Nanobody variants against a Streptomyces IclR-type domain protein

The target is a Streptomyces protein containing an IclR-type helix-turn-helix domain.

Its sequence is: MSRAVSESGLSRHAVRTWERLAEAGAEGVEVAELTVAVGFRRSTVLGHLKGLAELGLAEDHEGVWRATGPAEGAAAREGVGASAGSVS

The starting nanobody is: EVQLVESGGGLVKPGGSLRLSCAASGFTLGVFNMAWFRQAPGKEREFVSKIGWGGSTNYADSVKGRFTISRDNAKNSLYLQMNSLRAEDTAVYYCARGHLLRPDYFDIWGQGTLVTVSS

Modelled complex:
């Protein structure tokens, strides 16, 4: 059963898992090492990795995972609502 | 807690230089798309520069050749080196973190640092 991650975006914990994966660079990291780095249970990390892969943010290469990262787009759009506080 | 805090703004004469800093806490800055925006009084906020998680850089035409975006992963910080400053560069400058799912959308913003370019 898919988690709400695919409907509403990524949970804070899944983003944390992605951060640690991305820090491993192009060589990637095995799940056991990632689990130690992020500090979640192995089953939670595996769930995050599967969800991230469905979203195009991670890849599994024979047990070695790596981040594929967000697309680096052209000139940016603002995030809705986030900057309003800075005007006041 | 995830935060971005800009610093380094101030008053500078036309033709001068200034270096802005943006310190990140609660997340690893170097793995996200990151950007600078600015907002002059009475104007809409506009894109200035961005650096991708893969290291590519992009600049608004108005600052190309004068501004340089960079980051220092050891200090978890983003920078904007501003050279050949002009009066029209006067604005509050904001640092922003790119959303992982929406690559041109920025979901975490700093409070801003004021740059005034005046004789």
């Amino acid at each position: 059963m898919s988690r709400a991650v695919s409907e509403s975006g990524l949970s804070r914990h899944a983003v944390r898992t992605w951060e640690r994966l991305a820090e491993a660079g192009a060589e990637g990291v095995e799940v056991a090492e990632l689990t130690v780095a992020v500090g979640f249970r192995r089953s939670t990390v595996l769930g995050h990795l599967k969800g991230l892969a469905e979203l195009g943010l991670a890849e599994d290469h024979e047990g070695v995972w790596r981040a594929t990262g967000p697309a680096e787009g052209a000139a940016a759009r603002e995030g809705v609502g986030a900057s309003a506080g800075s005007v006041s | 807690e995830v935060q971005l805090v800009e610093s380094g703004g101030g008053l500078v004469k036309p033709g001068g230089s200034l270096r802005l800093s943006c310190a990140a806490s609660g997340f690893t800055l170097g793995v996200f798309n990151m950007a600078w925006f600015r907002q002059a009084p009475g104007k809409e906020r506009e894109f200035v520069s961005k650096i991708g998680w893969g290291g590519s850089t992009n600049y608004a035409d108005s600052v190309k050749g004068r501004f340089t975006i960079s980051r220092d992963n050891a200090k978890n910080s983003l920078y904007l080196q501003m050279n050949s400053l002009r009066a029209e560069d006067t604005a509050v400058y904001y640092c922003a973190r790119g959303h992982l799912l929406r690559p041109d959308y920025f979901d975490i913003w700093g409070q801003g640092t004021l740059v005034t370019v005046s004789s």

The site on the target includes a helix bearing nonpolar V15, W18 and A22 beside acidic E19 and E23. It also takes in L10, L55 and L57, and a stretch from A67 to G73 that is mostly loop. Numbering runs sequentially along each chain, with no antibody scheme, and the nanobody's binding loops are CDR1, CDR2 and CDR3.

Binding has not been measured, so every structure and outcome here is a computed prediction. Each mutant is built on and compared with the template, the best design so far. Changes are always in the nanobody.

Q: F32 in CDR1 rests against target V15 and E19. What does F32W do?

A: It is predicted to strengthen binding, and this mutant becomes the template. In a shifted pose, W32 touches target V15 and W18 and hydrogen-bonds to E19. Tryptophan probably suits this mixed surface because it combines a broad ring with an NH donor that phenylalanine lacks.

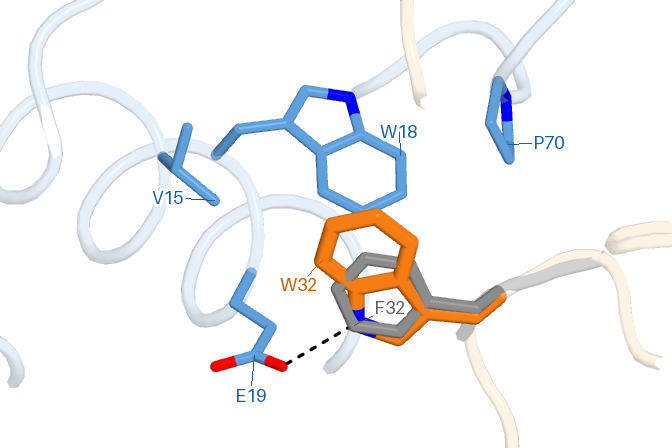
F32W is shown with the old side chain gray, the new one orange, and target V15, W18, E19 and P70 blue. These views use one predicted model apiece and draw its polar contacts as dashes; the text goes by what most predictions agree on, which may be fewer bonds.

Q: Next door, V31 sits against target W18, A22 and E23. How does V31W fare?

A: Predicted binding weakens greatly, and the template stands. No reliable pose emerges, so the reason is a guess: the double ring may be too bulky this close to the helix.

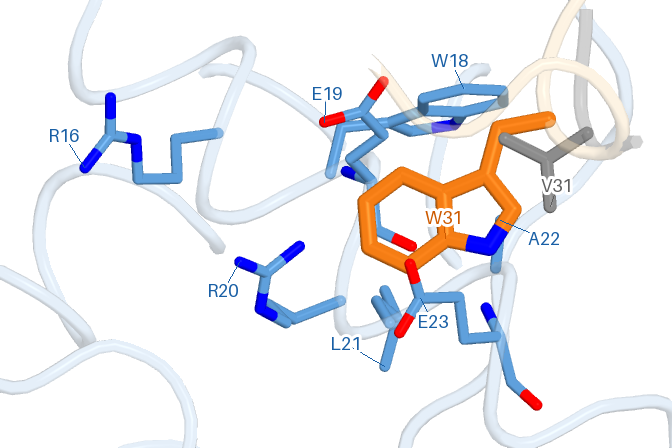
V31W is shown with target W18, E19, A22 and E23.

Q: F106 in CDR3 has no consistent contact with the target. What follows from F106I?

A: Predicted binding is about the same, so F106 stays. The pose moves, I106 grazes target E78, and nanobody R102 meets target E7. These added contacts bring no evident gain.

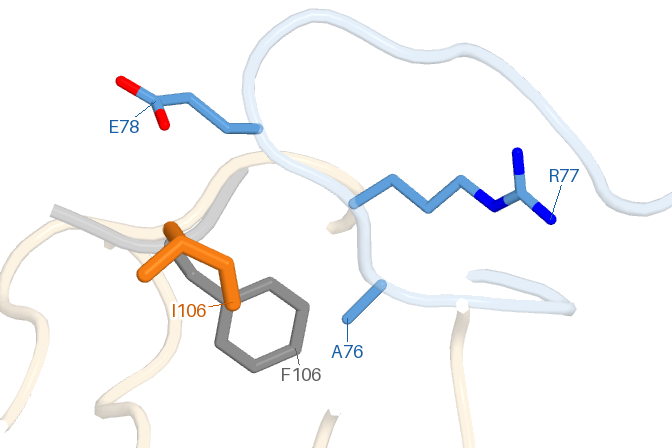
F106I appears with target A76, R77 and E78.

Q: F27 in CDR1 only brushes target E19. What about F27W?

A: The change is predicted to leave binding much as it is, and is not kept. Although the pose shifts, W27 also just skims E19, so its larger ring probably goes unused.

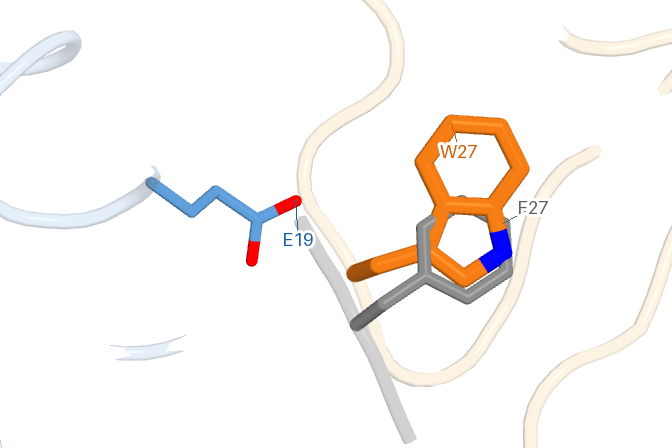
F27W is drawn with target E19.

Q: V31F puts a single aromatic ring where valine meets target W18, A22 and E23. What happens?

A: This is predicted to weaken binding severely, and valine stays. The mutant cannot be placed with confidence. Even a single ring may need more room than the helix leaves.

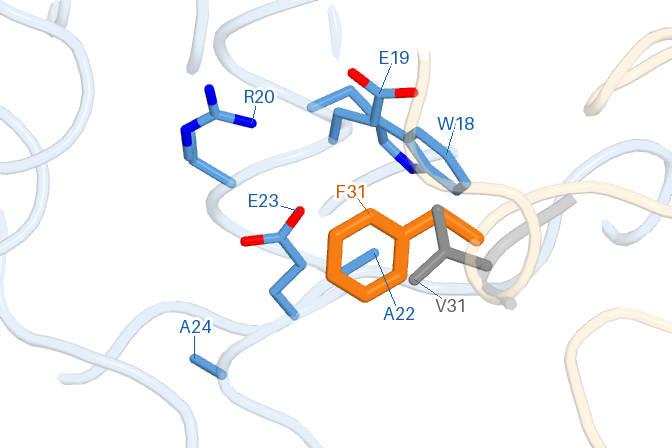
V31F appears with target W18, E19, A22 and E23.

Q: V31Y offers a ring with a hydroxyl in place of the same valine, beside target W18, A22 and E23. How does it compare?

A: Modelled binding is far weaker than the template's, and the change is dropped. The pose is uncertain, and any hydrogen bond the hydroxyl could offer presumably fails to offset its ring's bulk.

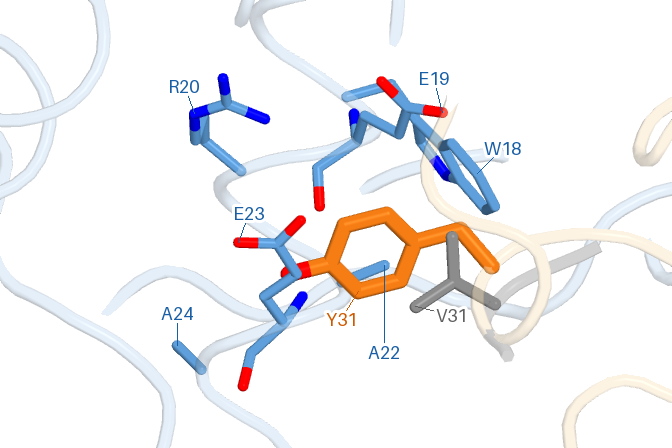
V31Y is drawn with target W18, E19, A22 and E23.

Q: V31 touches target W18, A22 and E23, while G54 in CDR2 has no stable partner in this template. What do V31I and G54R do together?

A: The pair is predicted to strengthen binding, and both enter the template. I31 keeps valine's contacts and adds target E19, while R54 hydrogen-bonds to the backbone of target A67. As the pose adjusts, nanobody K50 and W53 bond to the target backbone at E72 and P70 respectively, and nanobody T28 loses its backbone bond to E19. Fuller packing on the helix or a better hold on the loop could explain the gain, but neither change is tested alone.

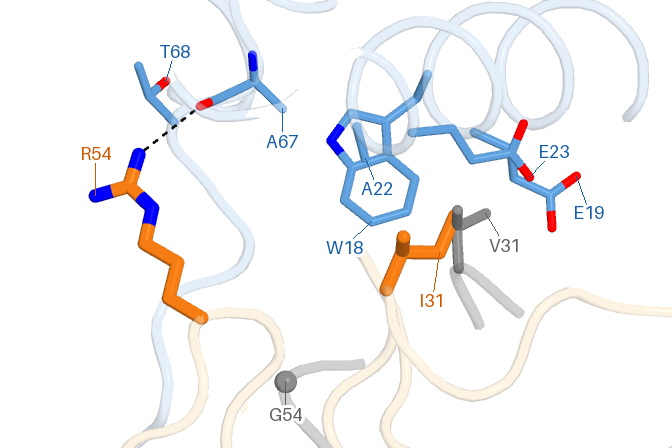
V31I and G54R are shown with target W18, E19, A22, E23, A67 and T68.

Q: L100 in CDR3 lies among target L10, V15, W18, L57 and P70. What is the effect of L100F?

A: A large weakening of binding is predicted, so leucine remains. There is no trustworthy pose to inspect. Phenylalanine is also nonpolar, which suggests that this pocket selects for size and shape too.

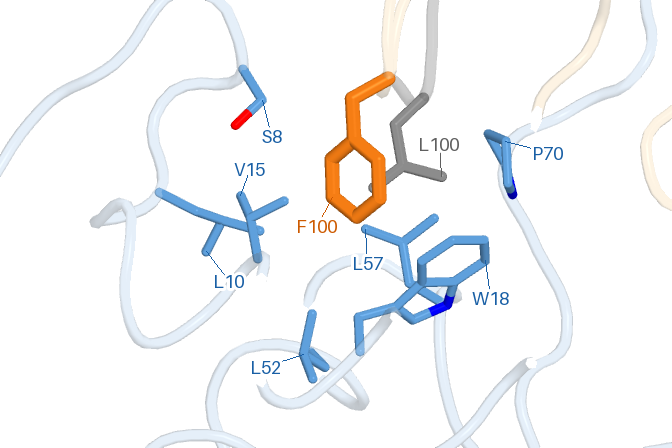
L100F appears with target L10, V15, W18, L57 and P70.

Q: I31 contacts target W18, E19, A22 and E23, whereas I108 in CDR3 makes no lasting contact. What comes of I31R with I108L?

A: Together they are predicted to weaken binding sharply, and neither is kept. No dependable pose results. A long, charged arginine on partly nonpolar surface is the likelier cause, despite the nearby glutamates, though I108L may contribute.

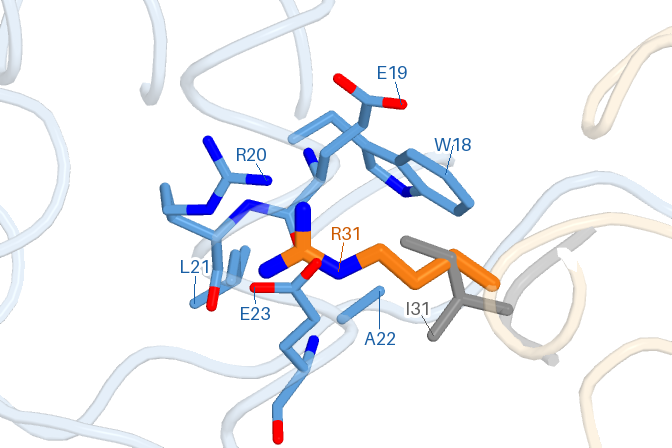
I31R is shown with target W18, E19, A22 and E23.

Q: T28 in CDR1 hydrogen-bonds to target E23. Where does T28N lead?

A: Binding is predicted to strengthen, and N28 joins the template. Asparagine also bonds to E23, and in the shifted pose nanobody W53 reaches target A22. The amide's different reach may preserve the bond while letting the loops settle more favorably.

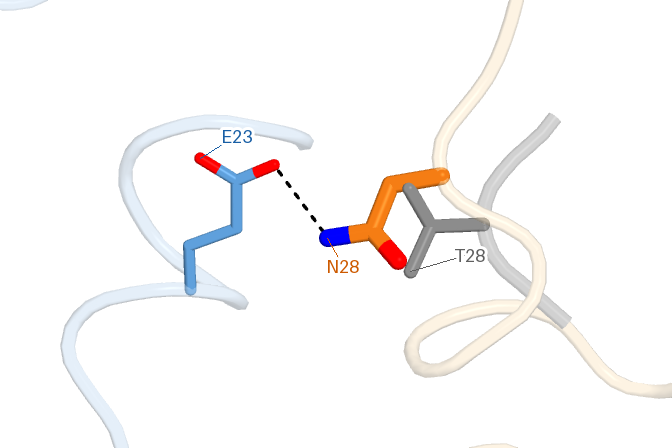
T28N is drawn with target E23.

Q: I31 lies against target W18, E19, A22 and E23, and K50 in CDR2 hydrogen-bonds to the backbone of target G73. How do I31H and K50V fare?

A: Predicted binding becomes much weaker, and the template is unchanged. The mutant has no convincing pose. Histidine's polar ring may fit the helix poorly, and valine's side chain cannot donate lysine's hydrogen bond, but their effects cannot be separated.

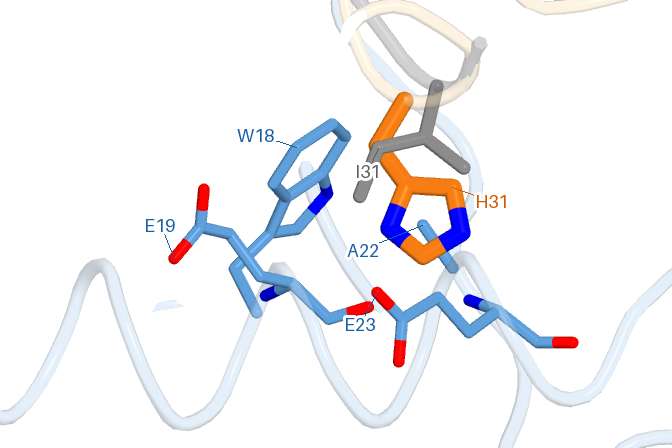
I31H appears with target W18, E19, A22 and E23.

Q: With N28 and R54 now in the nanobody, what does I31F do where isoleucine meets target W18, E19, A22 and E23?

A: It is predicted to weaken binding greatly, so I31 stays. Placement is again unreliable, suggesting that the difficulty with a ring here persists across templates.

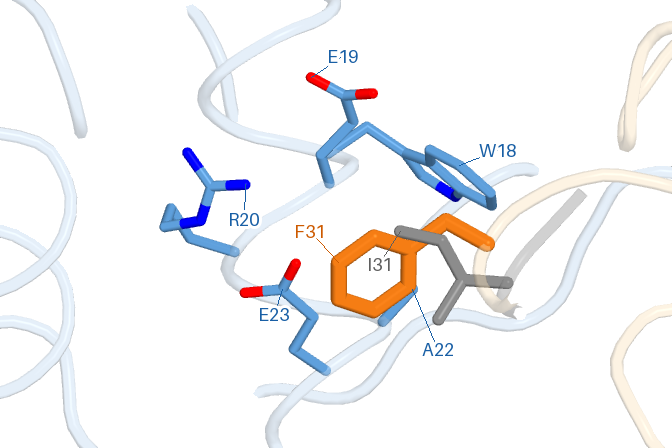
I31F is shown with target W18, E19, A22 and E23.

Q: I31 covers that same patch of helix, and P103 in CDR3 leans on target A71. What happens with I31T and P103Y?

A: Much weaker binding is predicted, and both changes are set aside. In a shifted pose, T31 retains only target A22, while Y103 touches target A71 and G73. Lost packing by the smaller, polar threonine is a plausible cause, though removing proline may also loosen CDR3.

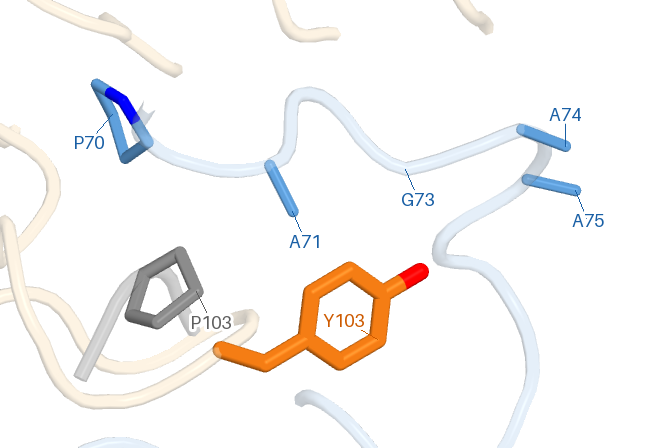
P103Y is drawn with target P70, A71, G73, A74 and A75.

Q: I31L exchanges isoleucine, on target W18, E19, A22 and E23, for its isomer. What is the result?

A: The exchange is predicted to weaken binding by a wide margin, and is not kept. The pose moves, and L31 loses target W18 while holding the others. Since size is unchanged, shape probably matters: valine and isoleucine branch at the beta carbon, next to the backbone, whereas leucine branches farther out.

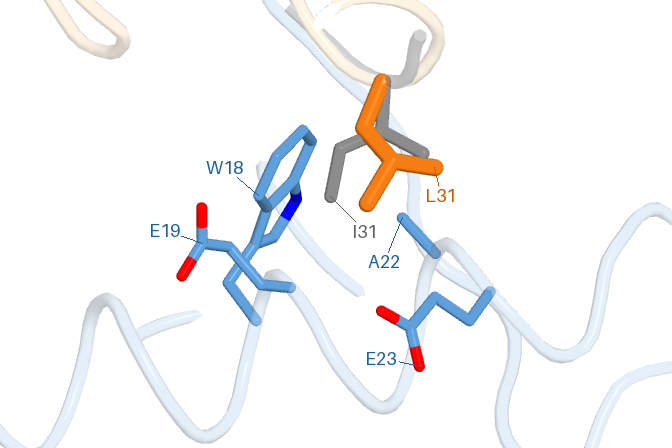
I31L appears with target W18, E19, A22 and E23.

Q: Nanobody L100 is surrounded by target L10, V15, W18, L57 and P70. How does L100K do?

A: Binding weakens drastically in the prediction, so L100 is retained. No pose is credible, but burying a charge among nonpolar side chains would likely be costly.

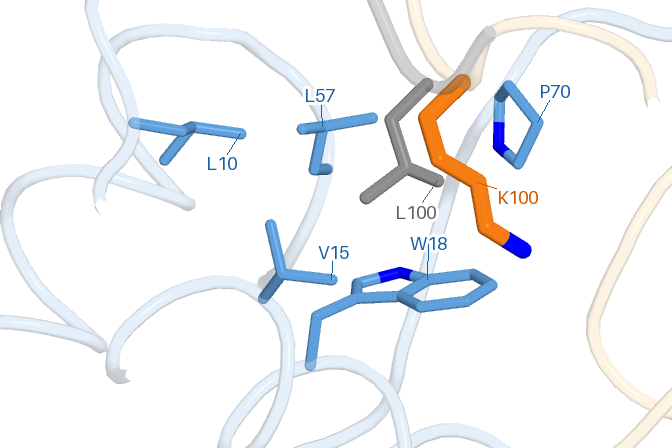
L100K is shown with target L10, V15, W18, L57 and P70.

Q: N33 in CDR1 hydrogen-bonds to the backbone of target A71. What does N33R bring?

A: It is predicted to weaken binding heavily, and N33 stays. R33 merely grazes target P70, A71 and E72. Nanobody W53 loses its contact with target A22 and its bond to P70, and nanobody R54 loses its backbone bond to target E72. Arginine seems too long to replace asparagine without disturbing CDR2.

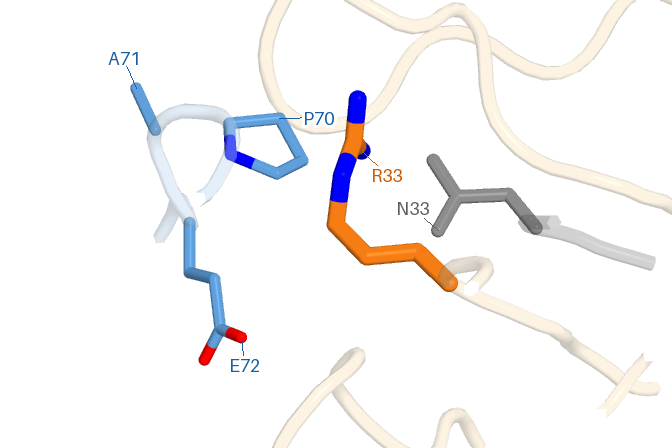
N33R is drawn with target P70, A71 and E72.

Q: Y105 in CDR3 has no regular partner on the target. What about Y105Q?

A: Predicted binding is essentially level, and the template keeps tyrosine. Q105 lightly touches S86 and V87 near the target's end, which apparently adds little.

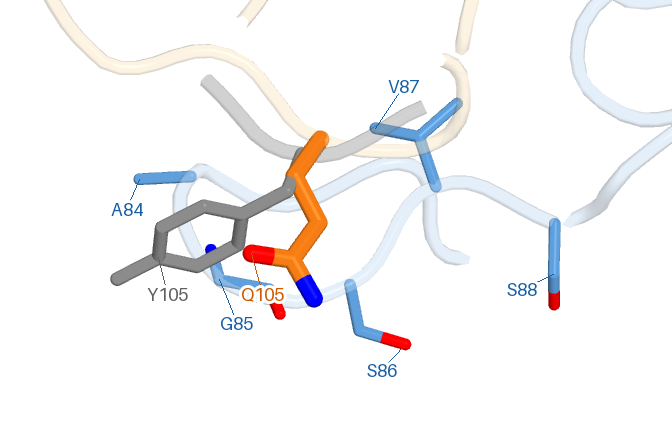
Y105Q appears with target residues A84 through S88.

Q: Nanobody N33 bonds to the backbone of target A71, while Y105 holds nothing consistently. What follows when N33D and Y105E make both acidic?

A: The combination is predicted to weaken binding greatly, and is dropped. The pose shifts, and neither new residue keeps a stable contact. Aspartate matches asparagine's size but lacks its donor NH2, which may explain the lost bond. Added negative charge from either change could also be unwelcome near this site's glutamates.

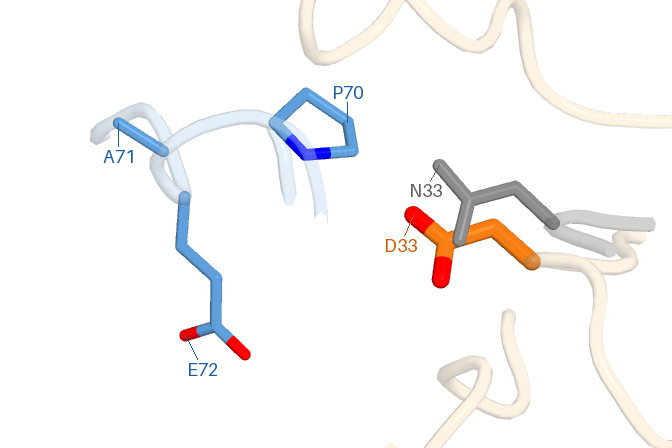
N33D is shown with target P70, A71 and E72.

Q: In this template, R54 of CDR2 hydrogen-bonds through its backbone to target E72. What does R54Y do?

A: Weaker binding is predicted, so R54 remains. In a shifted pose, Y54 bonds to the backbone of target G69, nanobody N33 meets target P70 and E72, and nanobody L100 forms a backbone bond with target A71. However, nanobody I31 loses target E23, and W53 loses its bond to target P70 and its packing against E72. These losses may outweigh the gains, and arginine's charge may better suit the acidic surroundings.

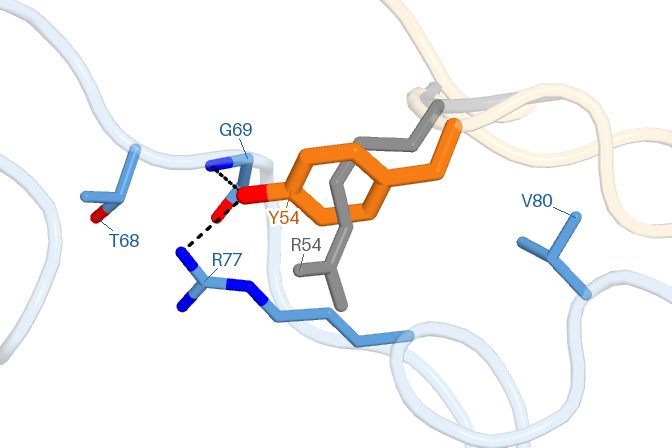
R54Y is drawn with target T68, G69, R77 and V80.

The best design overall carries T28N, V31I, F32W and G54R. It is predicted to bind far more strongly than the start, with a confidently modelled interface.

Its sequence is: EVQLVESGGGLVKPGGSLRLSCAASGFNLGIWNMAWFRQAPGKEREFVSKIGWRGSTNYADSVKGRFTISRDNAKNSLYLQMNSLRAEDTAVYYCARGHLLRPDYFDIWGQGTLVTVSS

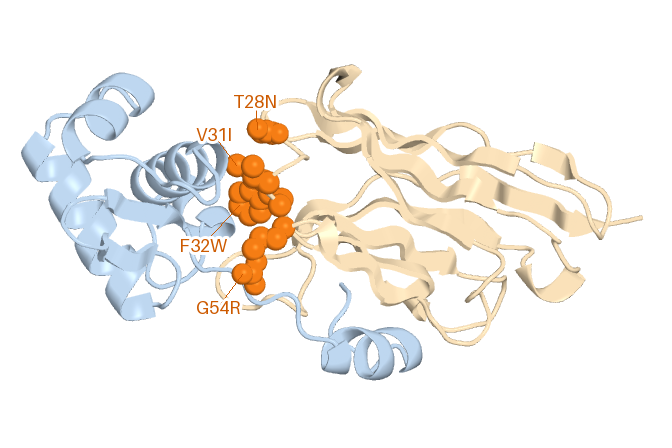
The whole final complex shows the target in pale blue, the nanobody in pale orange, and side chains that differ from the start as orange spheres.

On the target's helix, the predictions favor a compact, nonpolar, beta-branched residue at nanobody position 31, isoleucine in the best design. Beside it they favor tryptophan at 32, which packs while bonding to target E19, and asparagine at 28, which bonds to target E23. The nonpolar pocket around target L10, V15 and W18 prefers leucine at nanobody position 100 to a ring or a charge.

Along the target's loop, the predictions favor hydrogen bonding, with a short, neutral donor at nanobody position 33 and arginine over tyrosine at 54. Nanobody K50 and W53 also hold this loop, with W53 bridging to the helix, though neither is tested alone. The changes to avoid are rings or leucine at 31, probably polar residues there too, and a long or probably an acidic side chain at 33. The single changes at peripheral positions 27, 105 and 106 make little predicted difference, so this target appears to reward a close fit at the center of the site more than extra contacts at its edge.